Nanobody design against an archaeal DUF192 protein

The target is a DUF192 domain-containing protein from a Candidatus Woesearchaeota archaeon: MEAGLINLTQNKAIAHDFKACKSLISKARGLMFSKKRNLIFIFDKEKKISLHMLFVFFPVWAVYLDKGKKAIYKKKLYPFISCIRPEHKAKYILELVKNPAINEGDKISWQKQKLL

The starting nanobody, numbered sequentially along its chain, is: QVQLQESGGGLVQAGGSLRLSCAASGNIFIIIAMGWYRQAPGKERELVAGILDDGRTRYADSVKGRFTISRDNAKNTVYLQMNSLKPEDTAVYYCAVLVISPNNPYYYYEYWGQGTQVTVSS

Co-folded model of the target and the binder:
């Protein structure tokens, strides 16, 4: 069972491949100058986090997760569009290249990840 | 705050060269990325070239082989050498910079220049 990113509430696979970004620099670089791929940003605690799409060449779905991995905010971001700055505090942020099957309130899970 | 000083635009004949520069100053911890977008009248703003803090570069297909981006980290300045210019390169060129501020390292800040006109005549 190769489980990547899973929506536990809906019992659906969201994505099979992703990379984790834990360091400040890897999170800052994100998807800039990158090919399409899925990222999970991991923070040491819940914080208000802004995202930007400067130098990103494809649309991205951003999903903010609280410390319990519950989805609290979802938005499609377009290339060239300025950052978003939601009021929600997040411990994890998903940046996904396809519209994820995730509603606000859904519980998300993932296993083994390669650091970016 | 961060300020951007752009220079180097102007009018040039097709086949000619121009060099754009953009210097960033202010309260900066790390400049993650620098580069240029351009916008011709009636068109969407598009990426021209960018350079990351680790030296990786990216170019629009339409300028690849003709334009070269470089940065001088000591001066927080990015340069765009534009060779073999064509009339279709005519646009306002906007410097764009992504920074991390010492005061708020969890927030990434983008800054844009005022724009520099480049006009390439036949």

All structures and binding effects here are model predictions and should not be taken as experimental findings.

1. Does the binder variant I30F + G50E gain or lose affinity for the target? It is predicted to lose a great deal, so the starting sequence remains the working design. I30 in CDR1 only grazes target I25, and G50 in CDR2 lies beside target F33 and F55. The variant has no reliable pose. A glutamate may be too large and charged for that aromatic patch, but I30F could also contribute.

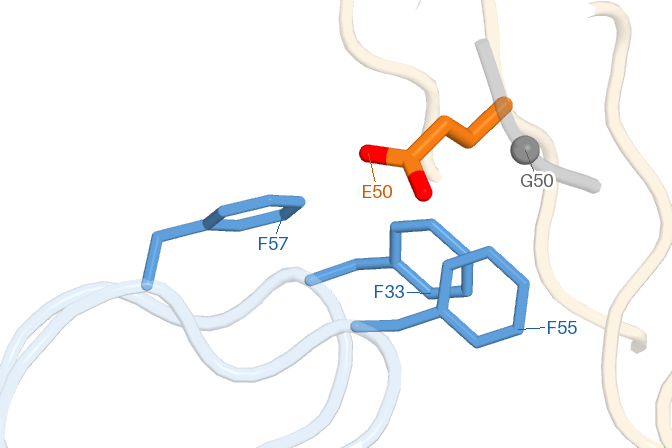
G50E near target F33, F55 and F57, with the old side chain gray, the new one orange and target residues blue. In every panel, a dashed line is a polar contact in that particular model; a bond that most other predictions lack is treated as absent in the text.

2. Relative to the working design, does I32D + M34I lose or gain affinity? It loses predicted affinity and is dropped. In CDR1, I32 rests against target A28, R29 and M32, while M34 only skims target F55. With no dependable pose, the cause is uncertain, though aspartate plausibly spoils a largely nonpolar contact.

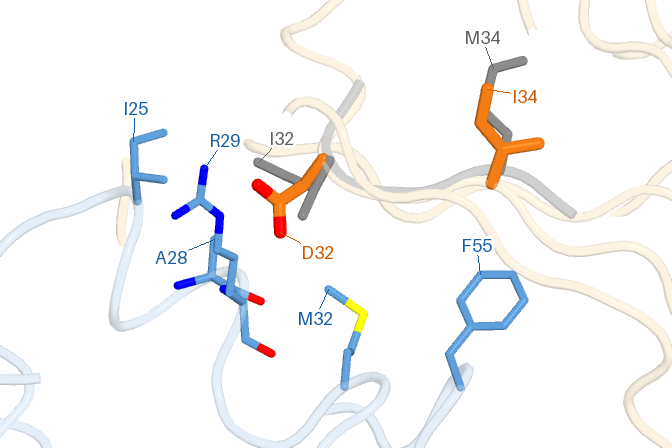
I32D + M34I laid onto the earlier pose, near target A28, R29, M32 and F55.

3. What does L52E do to target engagement? Predicted engagement weakens, and the change is discarded. L52 in CDR2 lies against target M32 and F33, and the variant cannot be placed with confidence. This single change suggests that those greasy side chains need a hydrophobic partner.

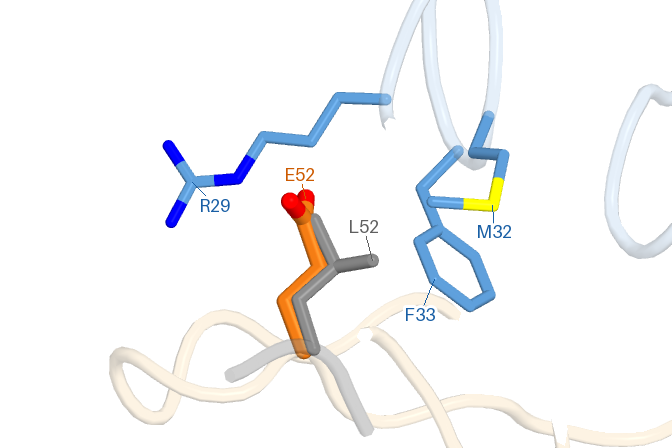
L52E beside target R29, M32 and F33.

4. Does Y106E + Y108T gain or lose affinity? It gains predicted affinity and becomes the working design. In CDR3, Y106 only brushes target D44 and K47, whereas E106 lies along K47 and forms a salt bridge with it. T108 keeps the tyrosine's contact with target A28 but gives up target H52. The new charge pair is an attractive explanation, although neither change is tested alone.

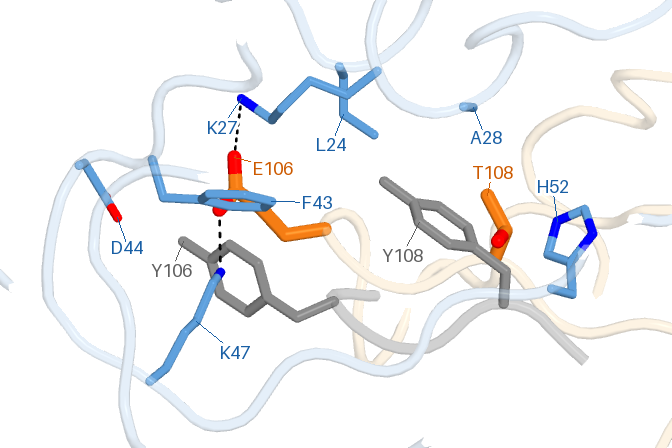
Y106E + Y108T among target A28, D44, K47 and H52.

5. Compared with the working design, does R56W + I100F lose or gain affinity? The model predicts a large loss, and neither change is kept. R56 in CDR2 sits near the like charge of target R29, and I100 in CDR3 touches target L24. No credible pose emerges, so any relief from repulsion may be outweighed by the bulk of one or both rings.

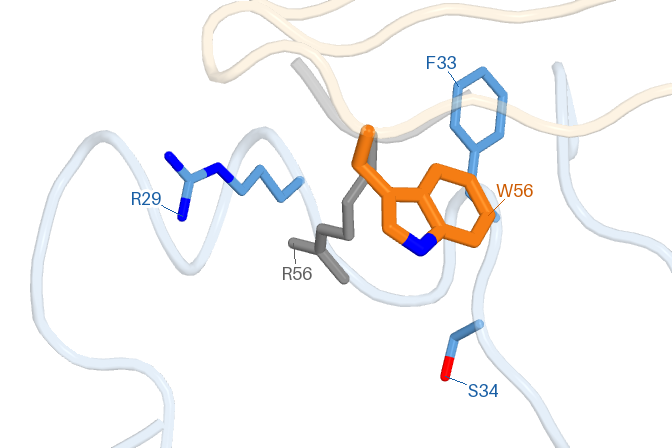
R56W laid onto the earlier pose, near target R29, F33 and S34.

6. How does I32W + R58V affect target engagement? Expected engagement is far weaker, and the pair is rejected. I32 meets target A28, while R58 in CDR2 lies against target F33 and F57. The variant's placement is uncertain. Tryptophan may crowd the target helix, or valine may be too short to cover the aromatic rings.

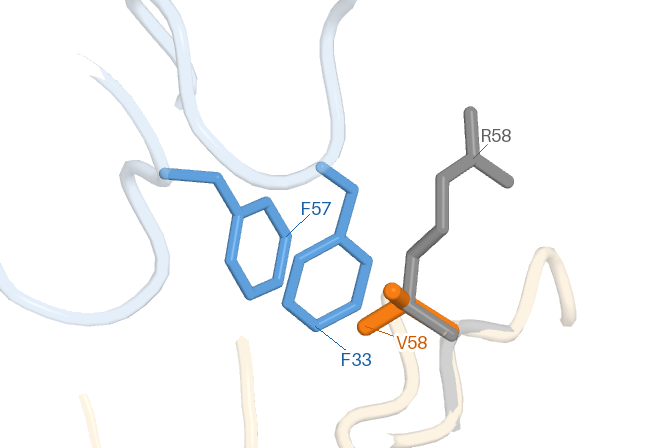
R58V laid onto the earlier pose, beside target F33 and F57.

7. Does L52I + D54Y gain or lose affinity? It is predicted to lose affinity and is set aside. I52 keeps target F33 but trades target M32 for R29. Also in CDR2, Y54 still touches target R29 but cannot form the aspartate's salt bridge. Elsewhere, binder I32 picks up target M32 and binder A96 loses target L54. The missing charge pair is a likely contributor.

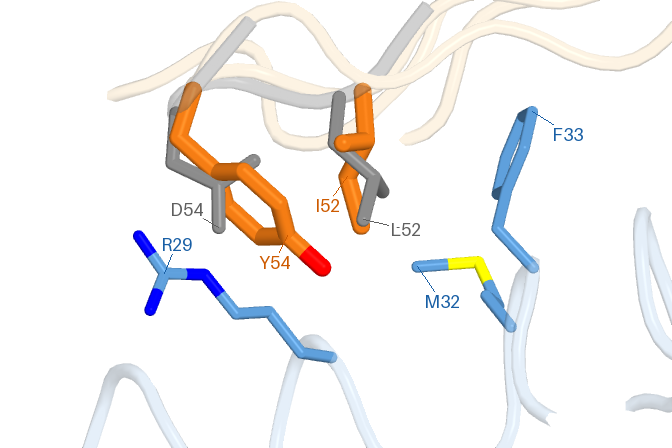
L52I + D54Y beside target R29, M32 and F33.

8. Does D54W lose or gain affinity relative to the working design? Predicted affinity falls sharply, so D54 stays. The aspartate both touches target R29 and pairs with its charge, while the tryptophan variant has no trustworthy pose. Made alone, this change shows that the position matters, probably because a small acid suits the arginine.

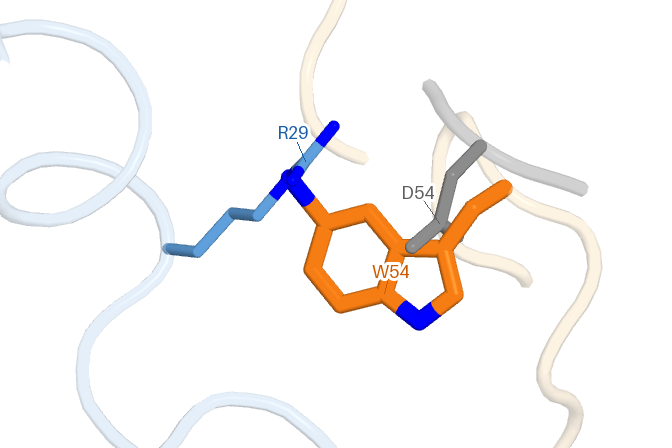
D54W next to target R29.

9. What follows for target engagement from G35K + L98M? Computed engagement is much weaker, and both changes are dropped. G35 in CDR1 is at the edge of target F55, and L98 in CDR3 contacts target M32, H52 and L54. Without a reliable pose the effects cannot be separated, but lysine in this close, nonpolar space looks the more disruptive.

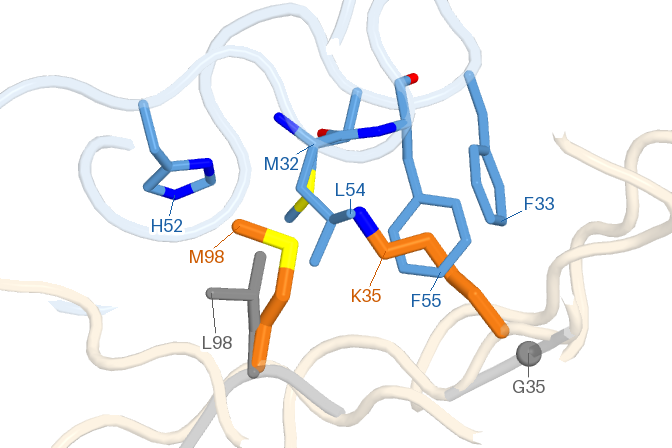
G35K + L98M laid onto the earlier pose, near target M32, H52, L54 and F55.

10. Does A33W + G50Y gain or lose affinity? It loses heavily in the prediction and is not kept. A33 in CDR1 fits against target M32 and F55, and G50 lightly touches target F33 and F55. The model cannot settle on a pose. Aromatic rings match this patch chemically, but there may be no room for them.

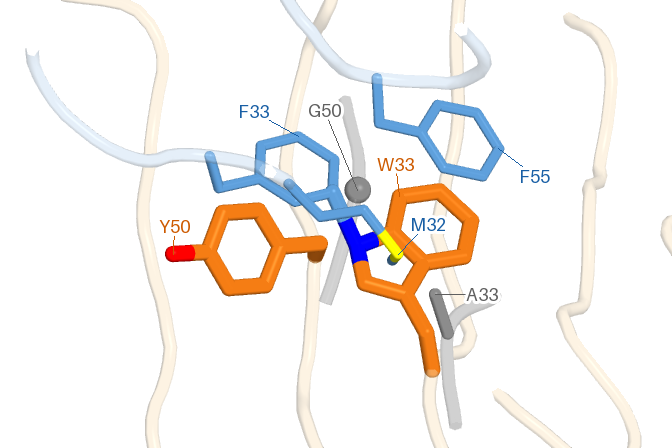
A33W + G50Y beside target M32, F33 and F55.

11. Set against the working design, does D54E + E110R lose or gain affinity? It loses modelled affinity and is rejected. E54 keeps the negative charge, yet loses the salt bridge and only grazes target R29, suggesting that length matters too. In CDR3, R110 makes firmer contact with target H52 and L54 than the glutamate does, while binder L52 loses target M32.

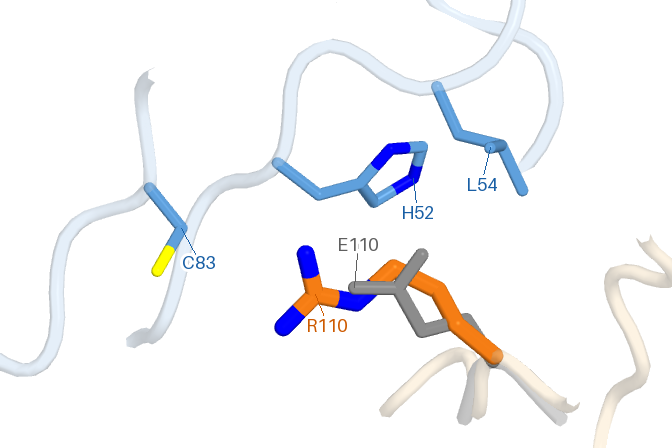
E110R near target H52, L54 and C83.

12. What does G50L + D54R mean for target engagement? Predicted engagement drops steeply, and the working design stands. Leucine adds bulk beside target F33 and F55, and arginine puts a like charge where D54 pairs with target R29. There is no convincing pose, and either crowding or repulsion could be responsible.

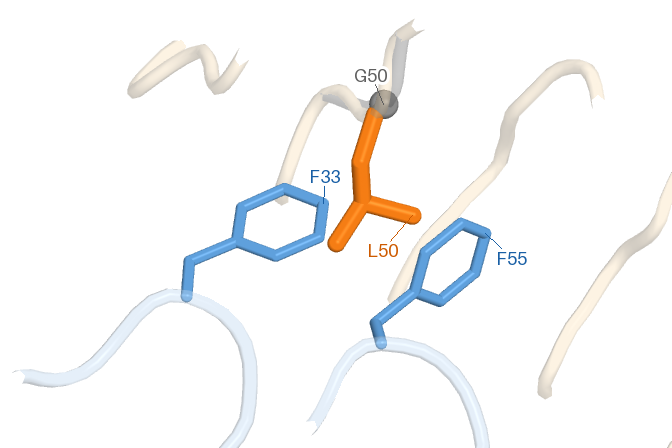
G50L laid onto the earlier pose, beside target F33 and F55.

13. Does L98A + E110P gain or lose affinity? It is predicted to gain affinity, and both changes are carried forward. A98 keeps target M32 but releases target H52 and L54, and P110 settles against these, which the glutamate hardly reaches. The two changes may therefore be complementary. Binder I32, E106 and Y107 also gain contact with target M32, F43 and K48 respectively, while binder L52 loses target M32 and T108 loses target A28.

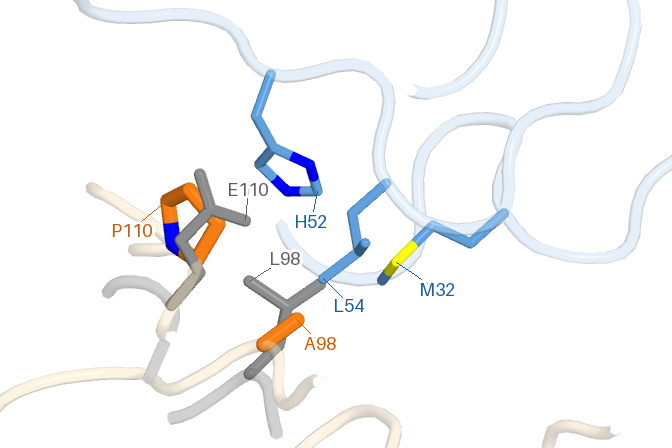
L98A + E110P against target M32, H52 and L54.

14. Does D53I lose or gain affinity compared with the working design? Expected affinity falls, so D53 is retained. This CDR2 aspartate forms a salt bridge with target R29, whereas isoleucine finds no lasting partner. Binder Y107 also loses a contact with target K48. The result suggests that R29 is best met by both neighbouring aspartates.

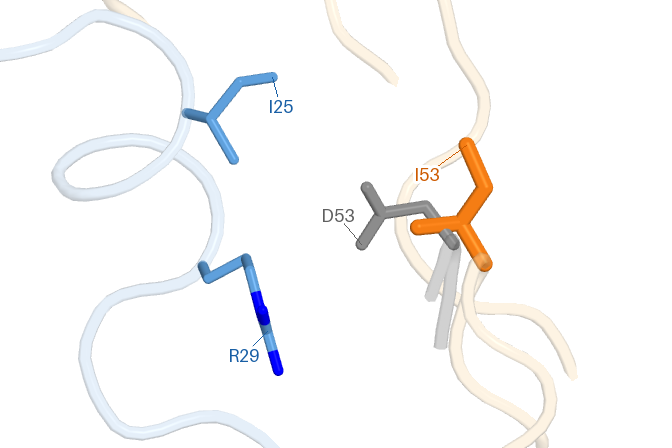
D53I near target I25 and R29.

15. How does G35A + L52I alter target engagement? The prediction is much weaker engagement, and the pair is discarded. A35 presses on target F55, and I52 adds target R29 and M32 to the leucine's contact with F33. However, framework Y37 shifts its hydrogen bond from the backbone of target F55 to that of L54, framework L47 loses F55, and binder E106 loses a salt bridge with target K27. Closer local contact may be displacing the wider interface.

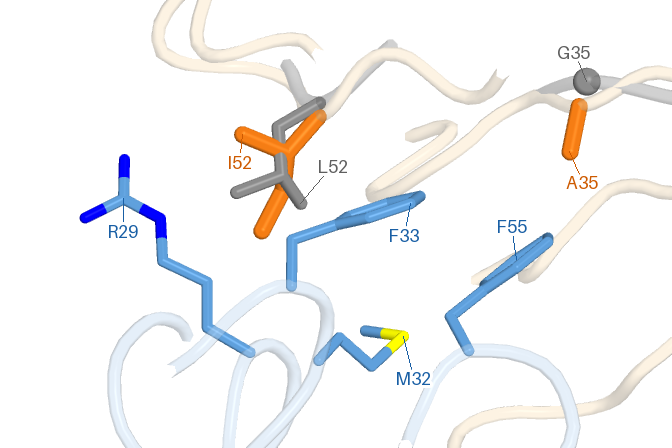
G35A + L52I beside target R29, M32, F33 and F55.

16. Does Y107T gain or lose affinity? It gains predicted affinity and becomes the working design. Y107 in CDR3 touches target K47, K48 and I49 and hydrogen-bonds to the K48 backbone. Threonine exchanges all this for contact with target S50. The contacts alone do not explain the gain, though a smaller residue may let the loop sit more comfortably.

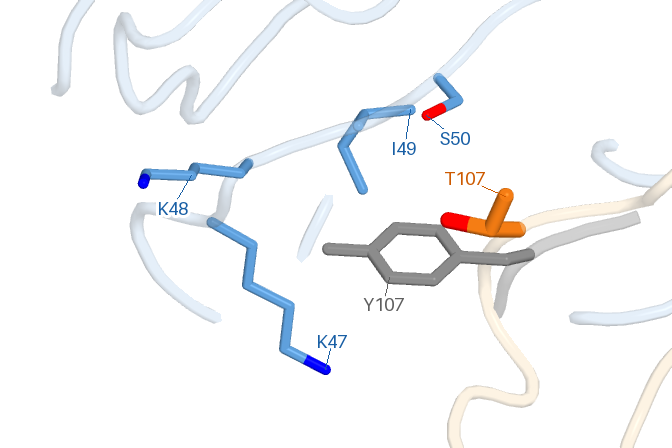
Y107T near target K47, K48, I49 and S50.

17. Relative to the working design, does R58K + N104D lose or gain affinity? Predicted affinity is about the same, and neither change is adopted. Lysine keeps the arginine's contacts with target F33 and F57. In CDR3, D104 forms a salt bridge with target K47, where asparagine has no stable contact. It may add little because binder E106 already pairs with that lysine.

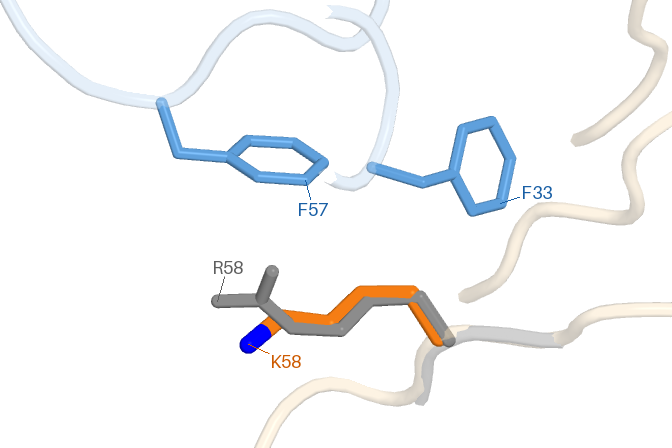
R58K against target F33 and F57.

18. What is the consequence of F29Y + R58K for target engagement? Little change is predicted, so the working design stays. In CDR1, Y29 makes fuller contact with target L24 than phenylalanine does, without evident benefit. K58 again lies against target F33 and F57, suggesting that either long basic side chain can serve.

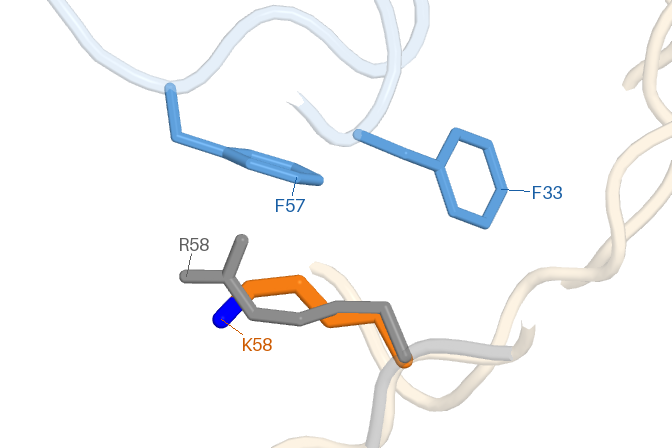
R58K beside target F33 and F57.

19. Does I32L + R58S gain or lose affinity? It loses computed affinity and is dropped. L32 retains target A28, R29 and M32, and S58 still touches target F33 and F57. In CDR3, I100 loses target L24 and T107 loses target S50, while T108 gains target A28 and swaps its packing against target H52 for a hydrogen bond. Serine may cover the rings less well, but the contacts do not single out either change.

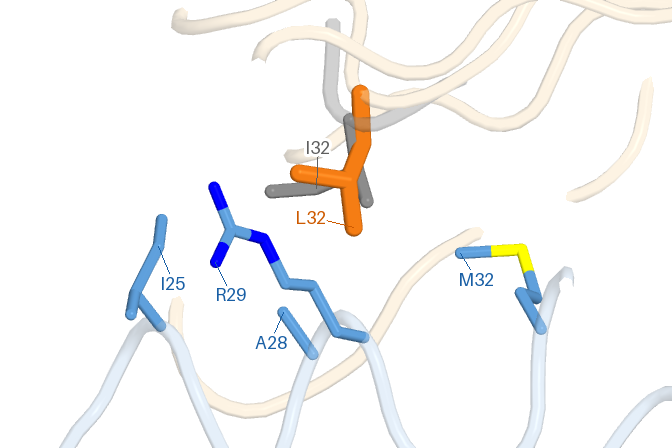
I32L near target I25, A28, R29 and M32.

The best design combines L98A + Y106E + Y107T + Y108T + E110P, all in CDR3. It has a confidently modelled interface and is predicted to bind far better than the start: QVQLQESGGGLVQAGGSLRLSCAASGNIFIIIAMGWYRQAPGKERELVAGILDDGRTRYADSVKGRFTISRDNAKNTVYLQMNSLKPEDTAVYYCAVAVISPNNPETTYPYWGQGTQVTVSS

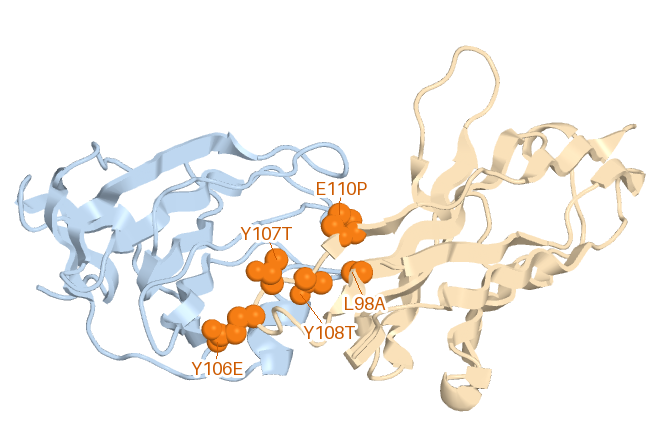
The final complex, with the target pale blue, the binder pale orange and side chains that differ from the start as orange spheres.

The predictions favor a close, nonpolar fit over target M32, F33, L54, F55, F57 and F80. Binder I32, A33, L47 and L52 supply aliphatic contacts, framework Y37 and W112 supply aromatic ones, and Y37 hydrogen-bonds to the target F55 backbone. Binder position 58 appears to suit a long arginine or lysine. Glycine seems safest at binder positions 35 and 50, although their replacements are only tried alongside other changes.

Around this patch, the predictions favor acids facing the target's basic residues: binder D53 and D54 for target R29, and binder E106 for target K27 and K47. In CDR3 they favor compact residues, with A98 on target M32, T107 on target S50, T108 on target H52 and P110 on target H52 and L54. They argue against bulk or charge in the tight hydrophobic centre, against replacing either aspartate, probably even D54 with glutamate, and against assuming that an added contact raises predicted affinity.